# Side-chain swaps in a minibinder against CheW

The target was the purine-binding chemotaxis protein CheW from a candidate division NC10 bacterium.

Target sequence: MLRAGALGARAKAAPEPEQIRLLAVRVGDRLFGLDIHEVKEVIPYRRSVPTPRPPHYIEGIVEHKGRLLPVLSLRGRLGLPEPGPGAQPVLLHVAWEGVSLGITVDDAARVLGVRADEMLPAPPQVFGLRAEYIRGVARLDGRPVVWLATSRLLASAEPIELGE

Starting binder sequence: MVILRVKKKLTKEEVEELIKKLGIKEKKKKPKLKEDEEYGIYVNKEKGEIEIPAKNPEEDPKYQIMKLLLSKFVEVEEVEE

A model of the two together, with the target as the first chain:
């Protein structure tokens, strides 16, 4: 074992610390991250079709590749102001608890690799978002990226108001 | 507890198409005794049944989303247990 001989014969090779791959997304001037494994694909924005009496967190429904996706605006879920007319954000196809959703964000910036040991723990809140909705905080070009606890955020119907 | 379910029994093929169209990740067996567990979307393809239980439907986004989606294709009913 030329390169592994220093580890001894019975030791398992220790991999480098795993990188957590986040899709960094923008909502207003804030960056959030979703675990890339939660995102099935990124879809160009299409206007959703309204439905009668939707839950307040659902903007409407889009059809994509023969599948219906109810659309949740991340801006709306977080209580940030709606963009002006003509804005065309991006849709993230997310699978959550056996449901497929479209999540609207203002931009999907890129996939960010973060070493697990470089992820900061959630403070009590970031951007006014409570720690229960935060899995950690990473950095992208000096800016904080709030890694969302996506399942917890989607499972709650309680209003969140981050904007002023 | 309330159970959202399809009102009329579906064929196996209808269930399979609906699951695909709605992107449902199903669970096979619904627990009957554990009231504090998280419940999923339960499908029995042979019986043509789709069920979504919820303790508090109005506070359960999964339930409300499934009610919205299923209602576009089939009649549904909500049954208290």

All structures and effects described here were predicted by computation, and none was checked by experiment.

(1) The first variant combined p.Lys20Leu, p.Leu22Phe and p.Phe73Ile. Predicted affinity decreased, leaving the starting design as the running best. In binder helix 1, position 20 still only grazed target Arg67, and Phe22 rested on target Leu68 as leucine had. In helix 2, the smaller Ile73 scarcely reached that leucine. Binder Ile41, Ile65 and Lys72 also lost contact with target Gly98, Tyr57 and Leu68, respectively, suggesting a generally looser fit.

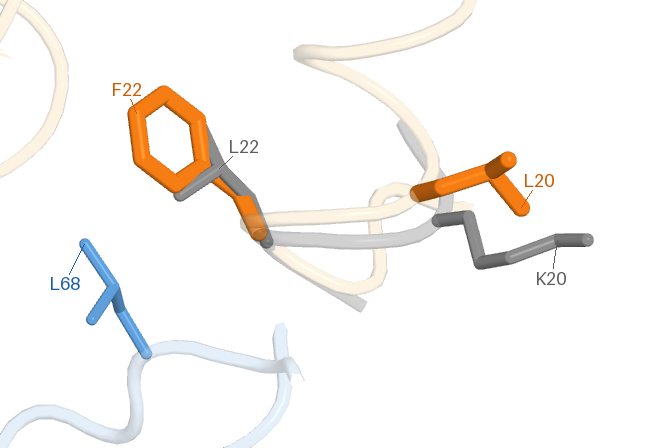
p.Leu22Phe and p.Lys20Leu near target Leu68, with old side chains in gray, new ones in orange and target residues in blue. The close-ups each come from a single predicted structure, whose polar contacts are dashed; the discussion ignores those that don't recur across predictions.

(2) With p.Ile41Gln, p.Lys62Ala and p.Met66Leu, predicted affinity fell sharply, and no reliable binding mode emerged. In the running best, Ile41 in strand 2 had touched target Gly98, while in helix 2 Lys62 lay against target Trp96 and Glu97, and Met66 against target Val99. Shorter or more polar side chains may have left this target segment poorly covered.

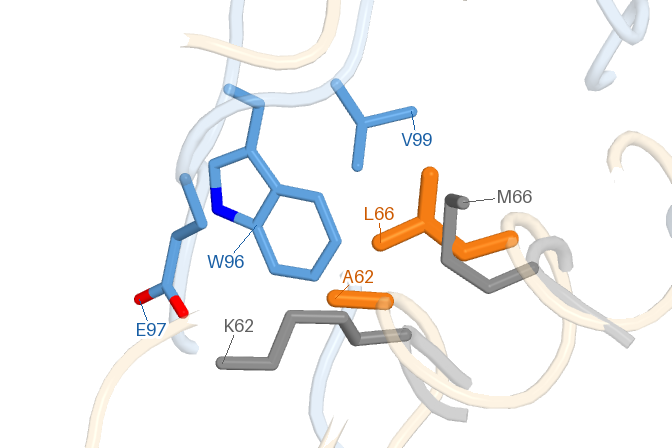
p.Lys62Ala and p.Met66Leu with target Trp96, Glu97 and Val99.

(3) The swaps p.Gly23Ala, p.Glu59Asp and p.Lys62Tyr caused a large decrease in predicted affinity, and the binder could not be placed with confidence. Of the two binder loop residues, Gly23 had made a backbone hydrogen bond to target Ser100, whereas Glu59 had only brushed target Ala155 and Ala157. Alanine restricts backbone shapes open to glycine, and tyrosine removed a positive charge beside target Glu97; either could have mattered.

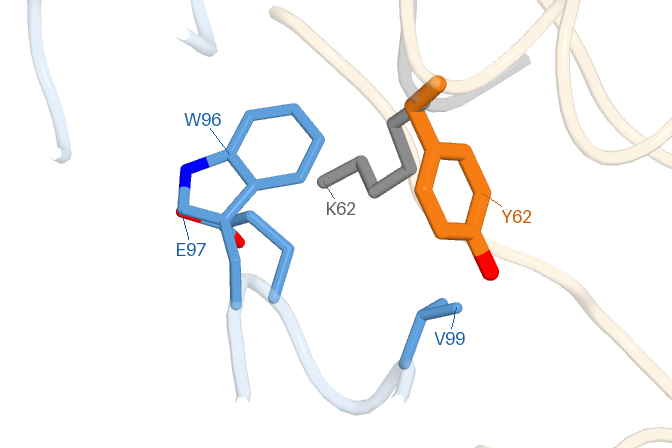
p.Lys62Tyr with target Trp96, Glu97 and Val99.

(4) For p.Leu22Met, p.Lys25Gln and p.Phe73His, predicted affinity was much lower and the binding geometry uncertain. Binder Leu22 and Phe73 had both rested on target Leu68, a nonpolar surface probably less suited to histidine. Binder loop residue Lys25 had contacted target Gly98 and shared a main-chain hydrogen bond with it, which glutamine could in principle have kept.

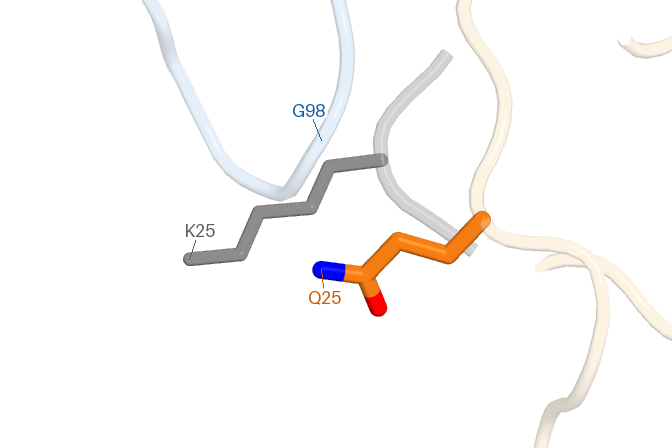
p.Lys25Gln beside target Gly98.

(5) Three helix 2 swaps, p.Pro61Arg, p.Leu68Tyr and p.Lys72Leu, increased predicted affinity, and this variant became the running best. Binder Leu68 had touched target Thr51 and Ile61. Tyr68 kept the Ile61 contact, lay along the target loop from Pro52 to Pro55, and hydrogen-bonded to Thr51 and the Pro52 backbone. An aromatic ring with a polar tip plausibly suited this proline-rich surface.

Binder Leu72 met target Pro52, whereas lysine had lain on target Ile61 and Leu68. Arg61 kept proline's contacts with target Tyr57 and Ala157, but gave up Ala155 and Ser156 and approached the like-charged target Arg77. Elsewhere, binder Glu38 no longer sat near the similarly charged target Glu97, and binder Ile41 and Ile65 lost contact with target Gly98 and Leu101, respectively. The gain could not be assigned to one swap.

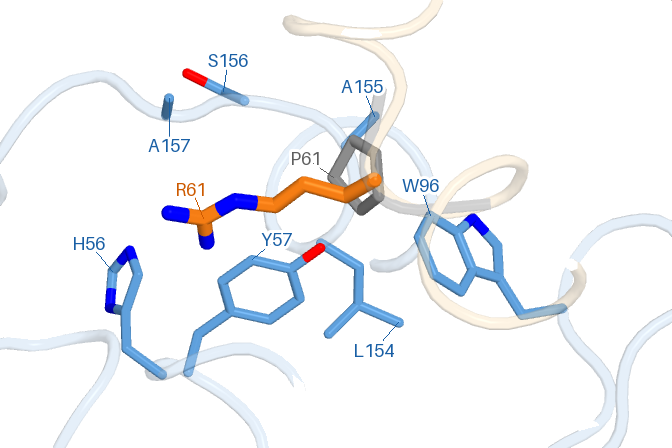
p.Pro61Arg among target His56, Tyr57, Trp96 and Leu154 to Ala157.

(6) Adding p.Leu22Met, p.Leu72Ala and p.Phe73Trp to the new running best lowered predicted affinity greatly and left no dependable model of the complex. Binder Leu22 had been only marginally in contact with target Leu68 and Ser100. Ala72 was probably too short to replace leucine on target Pro52, and Trp73 may have been too bulky against target Leu68.

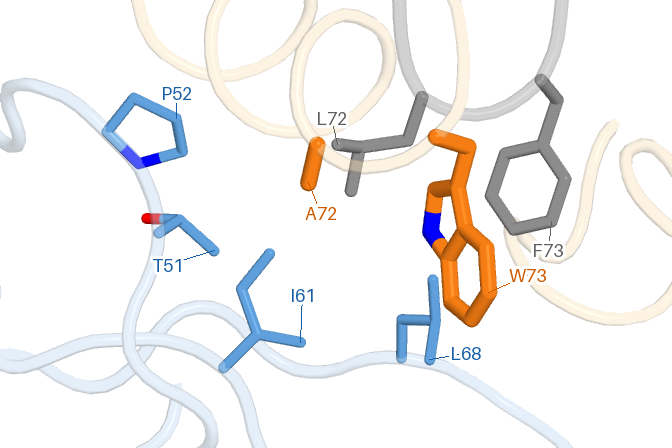
p.Leu72Ala and p.Phe73Trp with target Thr51, Pro52, Ile61 and Leu68.

(7) The combination of p.Lys25Met, p.Arg61Met and p.Gln64Arg gave a steep decrease in predicted affinity. Binder Met25 kept the Gly98 interactions and reached target Ala95. Met61 shed the charge near target Arg77 and added target Ala155 and Ser156, with a main-chain hydrogen bond to Ala155. Position 64 in helix 2 remained peripheral. However, binder Tyr68 and Leu72 both lost their hold on target Pro52, which may have outweighed these additions and Tyr68's new packing on target Thr51.

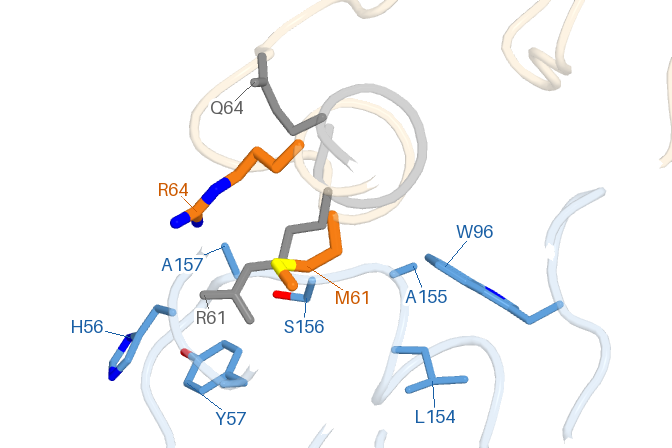
p.Arg61Met and p.Gln64Arg with target His56, Tyr57, Trp96 and Leu154 to Ala157.

(8) With p.Leu22Tyr, p.Arg61His and p.Ile65Met, predicted affinity dropped far below that of the running best. Each new binder residue gained contacts. Tyr22 lay on target Leu68 and formed a main-chain hydrogen bond with target Ser100, while His61 hydrogen-bonded to the backbone of target Leu154 and Ser156. Met65 in helix 2 added target Trp96 and Leu101 to isoleucine's partners, Tyr57, Ile58 and Pro70. The cost may have arisen elsewhere: binder Lys62 lost a salt bridge with target Glu97, and Tyr68 disengaged from target Pro52.

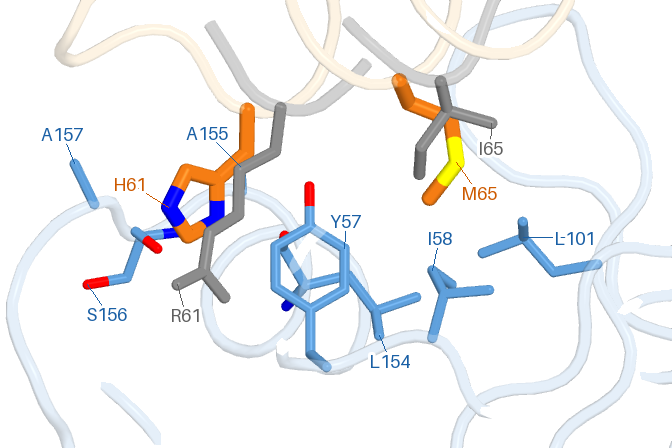
p.Arg61His and p.Ile65Met with target Tyr57, Ile58, Leu101 and Leu154 to Ala157.

(9) The loop swaps p.Gly23Val, p.Ile24Val and p.Glu59Ser strongly decreased predicted affinity, leaving the binder's placement unresolved. Binder Ile24 and Glu59 had only skimmed target Gly98 and Ala155, respectively. The likelier liability was valine at position 23, whose branched side chain could have distorted the backbone that bonded to target Ser100.

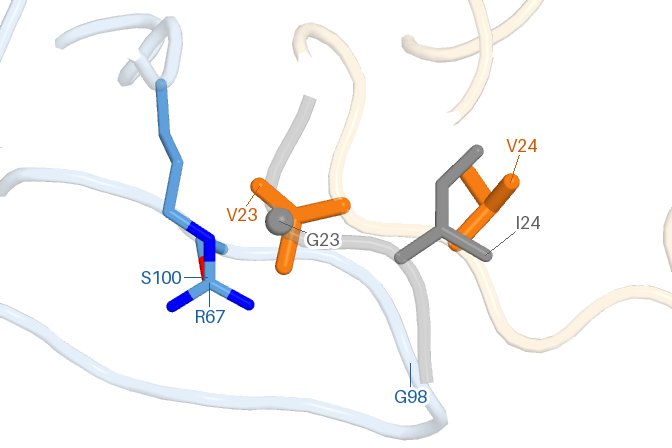
p.Gly23Val and p.Ile24Val with target Arg67, Gly98 and Ser100.

(10) A variant carrying p.Lys20Arg, p.Ile24Leu and p.Tyr68Gln showed a large loss of predicted affinity and no trustworthy binding mode. The first two swaps were conservative and affected binder residues at the edge of the interface. Glutamine at position 68 could still form hydrogen bonds, but lacked the broad ring that had covered target Pro52 to Pro55 and Ile61.

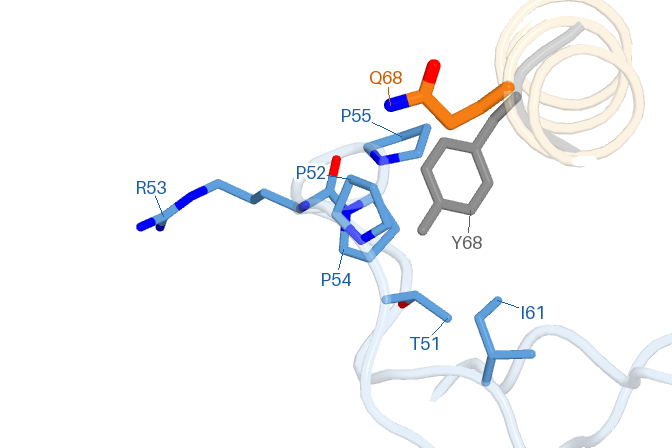
p.Tyr68Gln, overlaid on the earlier design's pose, with target Thr51 to Pro55 and Ile61.

(11) When p.Gly23Glu, p.Ile24Gln and p.Tyr68Phe were combined, predicted affinity fell steeply and the complex could not be modelled reliably. Binder Phe68 retained the ring but not the hydroxyl available for bonding to target Thr51 and the Pro52 backbone. Because the glycine bonded to target Ser100 and its neighbour were also replaced, the hydroxyl's contribution was not isolated.

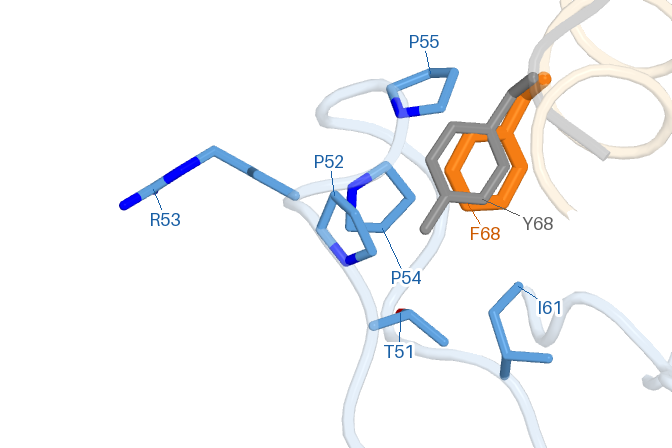
p.Tyr68Phe, superimposed on the earlier design's pose, with target Thr51 to Pro55 and Ile61.

(12) The swaps p.Lys21Leu, p.Leu69Gln and p.Leu72Phe led to far lower predicted affinity, with no well-defined position for the binder. Lys21 in helix 1 had shared a main-chain hydrogen bond with target Leu68. In helix 2, Gln69 put a polar amide where leucine had covered target Pro70, and Phe72 added bulk beside target Pro52. Either change could have disturbed the helix's seating.

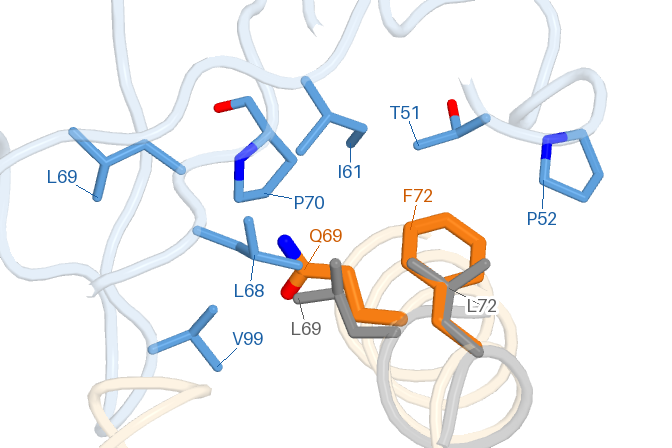
p.Leu72Phe and p.Leu69Gln, overlaid on the earlier design's pose, with target Thr51, Pro52, Ile61, Leu68 to Pro70 and Val99.

(13) With p.Lys25Arg, p.Arg61Gly and p.Gln64Ser, predicted affinity decreased. Binder Arg25 lost lysine's hydrogen bond and close contact with target Gly98. Gly61 gave up the packing on target Tyr57 and Ala157, and Ser64 only grazed Tyr57. Binder Ile65 lost target Tyr57 and Pro70, while Tyr68 lost its bond to target Pro52 but gained Thr51 and Ile58. Reduced coverage of Tyr57 offered a plausible explanation.

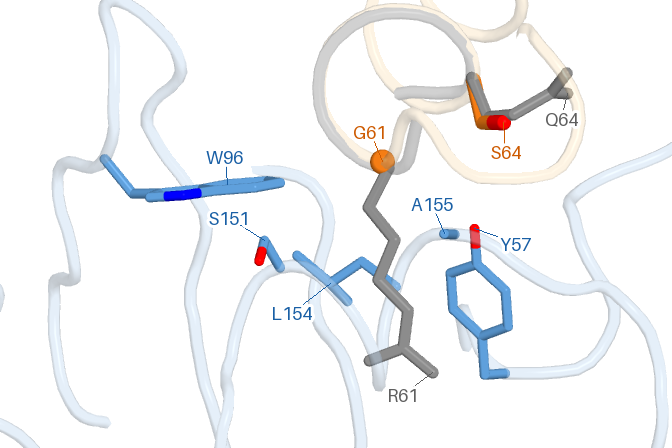
p.Arg61Gly and p.Gln64Ser, with the old binder overlaid on the new pose, near target Tyr57, Trp96, Ser151, Leu154 and Ala155.

(14) Introducing p.Arg61Ile, p.Tyr68Val and p.Leu72Lys produced a large decrease in predicted affinity. Binder Ile61 added contacts with target Leu72, Leu154 and Ser156. Val68, however, reached only target Thr51 and Ile61, losing tyrosine's hydrogen bonds and its cover of Pro52 to Pro55. Binder Lys72 returned to target Ile61 and Leu68, and Ile65 lost target Tyr57 and Ile58. Extra nonpolar contact at position 61 apparently did not compensate.

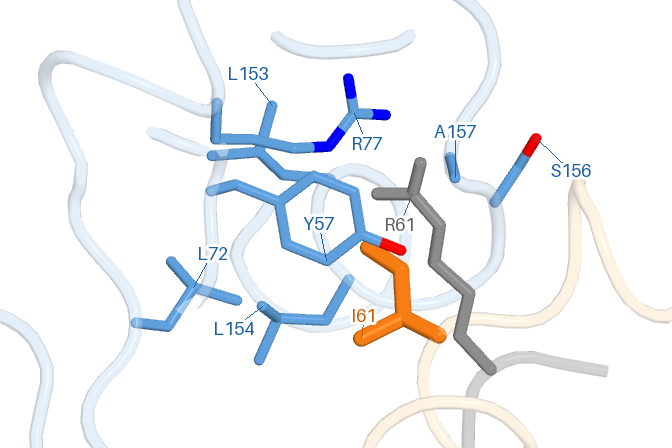
p.Arg61Ile among target Tyr57, Leu72, Arg77, Leu153, Leu154, Ser156 and Ala157.

(15) For p.Glu35Lys, p.Gly40Leu and p.Phe73Leu, predicted affinity increased, and all three swaps entered the running best. Binder positions 35, in a loop, and 40, in strand 2, had no persistent target contact before or after. Leu73 lay on target Leu68 as phenylalanine had. Binder Gln64 gained a hydrogen bond to target Tyr57, and Tyr68 gained packing on target Thr51 and Ile58 while losing its bond to Pro52. Binder Lys25 let go of target Gly98. Helix 2 may have settled more favorably, although indirect effects of the noncontacting swaps could not be excluded.

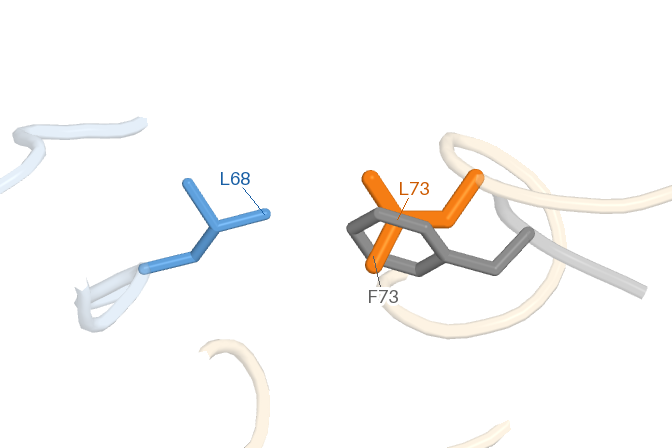
p.Phe73Leu beside target Leu68.

(16) The swaps p.Ile65Lys, p.Tyr68Phe and p.Leu72Glu sharply reduced predicted affinity, and no credible binding mode remained. In the running best, binder Ile65 had nestled among target Tyr57, Ile58, Pro70 and Leu101, and Leu72 had lain on target Thr51 and Ile61. Charges were probably costly on these largely nonpolar surfaces, and Phe68 could not supply tyrosine's side-chain hydrogen bond to target Thr51.

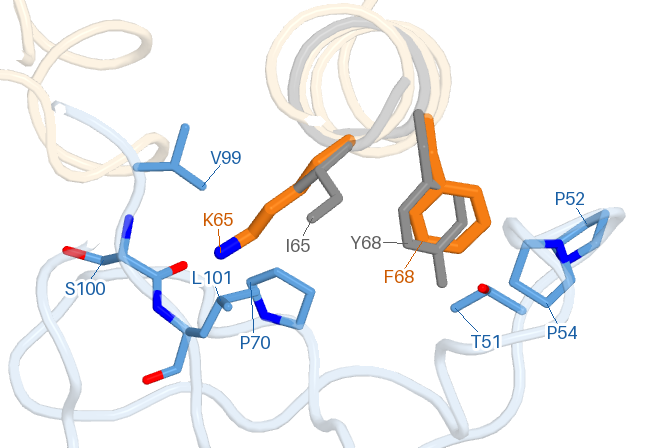
p.Tyr68Phe and p.Ile65Lys, overlaid on the earlier design's pose, with target Thr51, Pro52, Pro54, Pro70 and Val99 to Leu101.

(17) The combination of p.Ile24Leu, p.Lys27Asn and p.Pro53Met raised predicted affinity and became the running best. Neither the binder loop positions 24 and 27 nor position 53 in strand 3 had a lasting target contact before or after. The contacts therefore did not explain the gain, which may have reflected the binder's own fold.

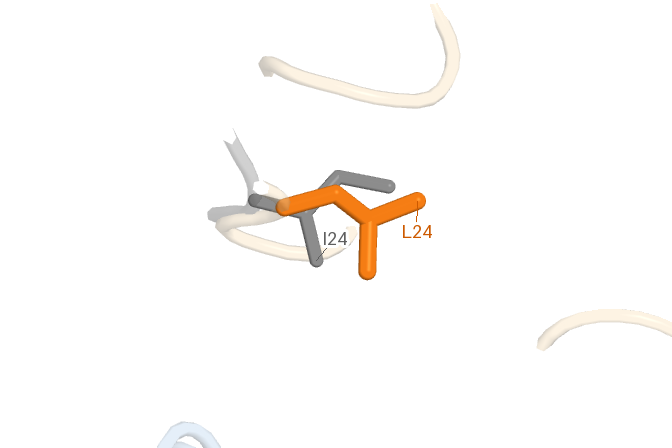
p.Ile24Leu, with no target residue near enough to be drawn.

Variant 17 was the best design overall, carrying the swaps from variants 5, 15 and 17. Its predicted affinity was far higher than that of the starting design, and its interface was modelled with confidence.

Final binder sequence: MVILRVKKKLTKEEVEELIKKLGLKENKKKPKLKKDEEYLIYVNKEKGEIEIMAKNPEEDRKYQIMKYLLSLLVEVEEVEE

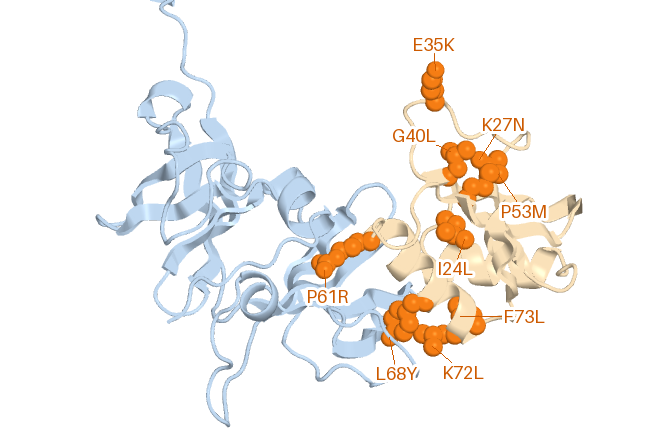
The final complex, with the target in pale blue, the binder in pale orange and side chains differing from the start as orange spheres.

The predictions favored a binder that laid a largely nonpolar face of helix 2 against CheW. Tyrosine was preferred at binder position 68, covering target Arg53 to Pro55, Ile58 and Ile61 and hydrogen-bonding to Thr51. Medium-sized nonpolar side chains surrounded it: Ile65 on target Tyr57, Ile58, Pro70 and Leu101; Met66 on Val99; Leu69 on Pro70; Leu72 on Thr51 and Ile61; and Leu73 on Leu68.

Polar residues were favored at the rim. Binder Lys62 lay on target Trp96 and Val99 and formed a salt bridge with Glu97, while Gln64 hydrogen-bonded to target Tyr57. Binder Arg61 rested on Tyr57 and bonded to the target Ser156 backbone, despite nearby Arg77. In helix 1, Lys20 made a backbone hydrogen bond to target Arg67, and Lys21 paired with target Glu63 and the Leu68 main chain.

The predictions disfavored variants that replaced binder Gly23, Lys62 or Tyr68, put polar or charged groups at positions 65, 69, 72 or 73, or made positions 72 and 73 bulkier. Added contacts at position 61 did not help when helix 2 lost contacts elsewhere. Because swaps were always made in groups, these preferences remained inferences for any single position.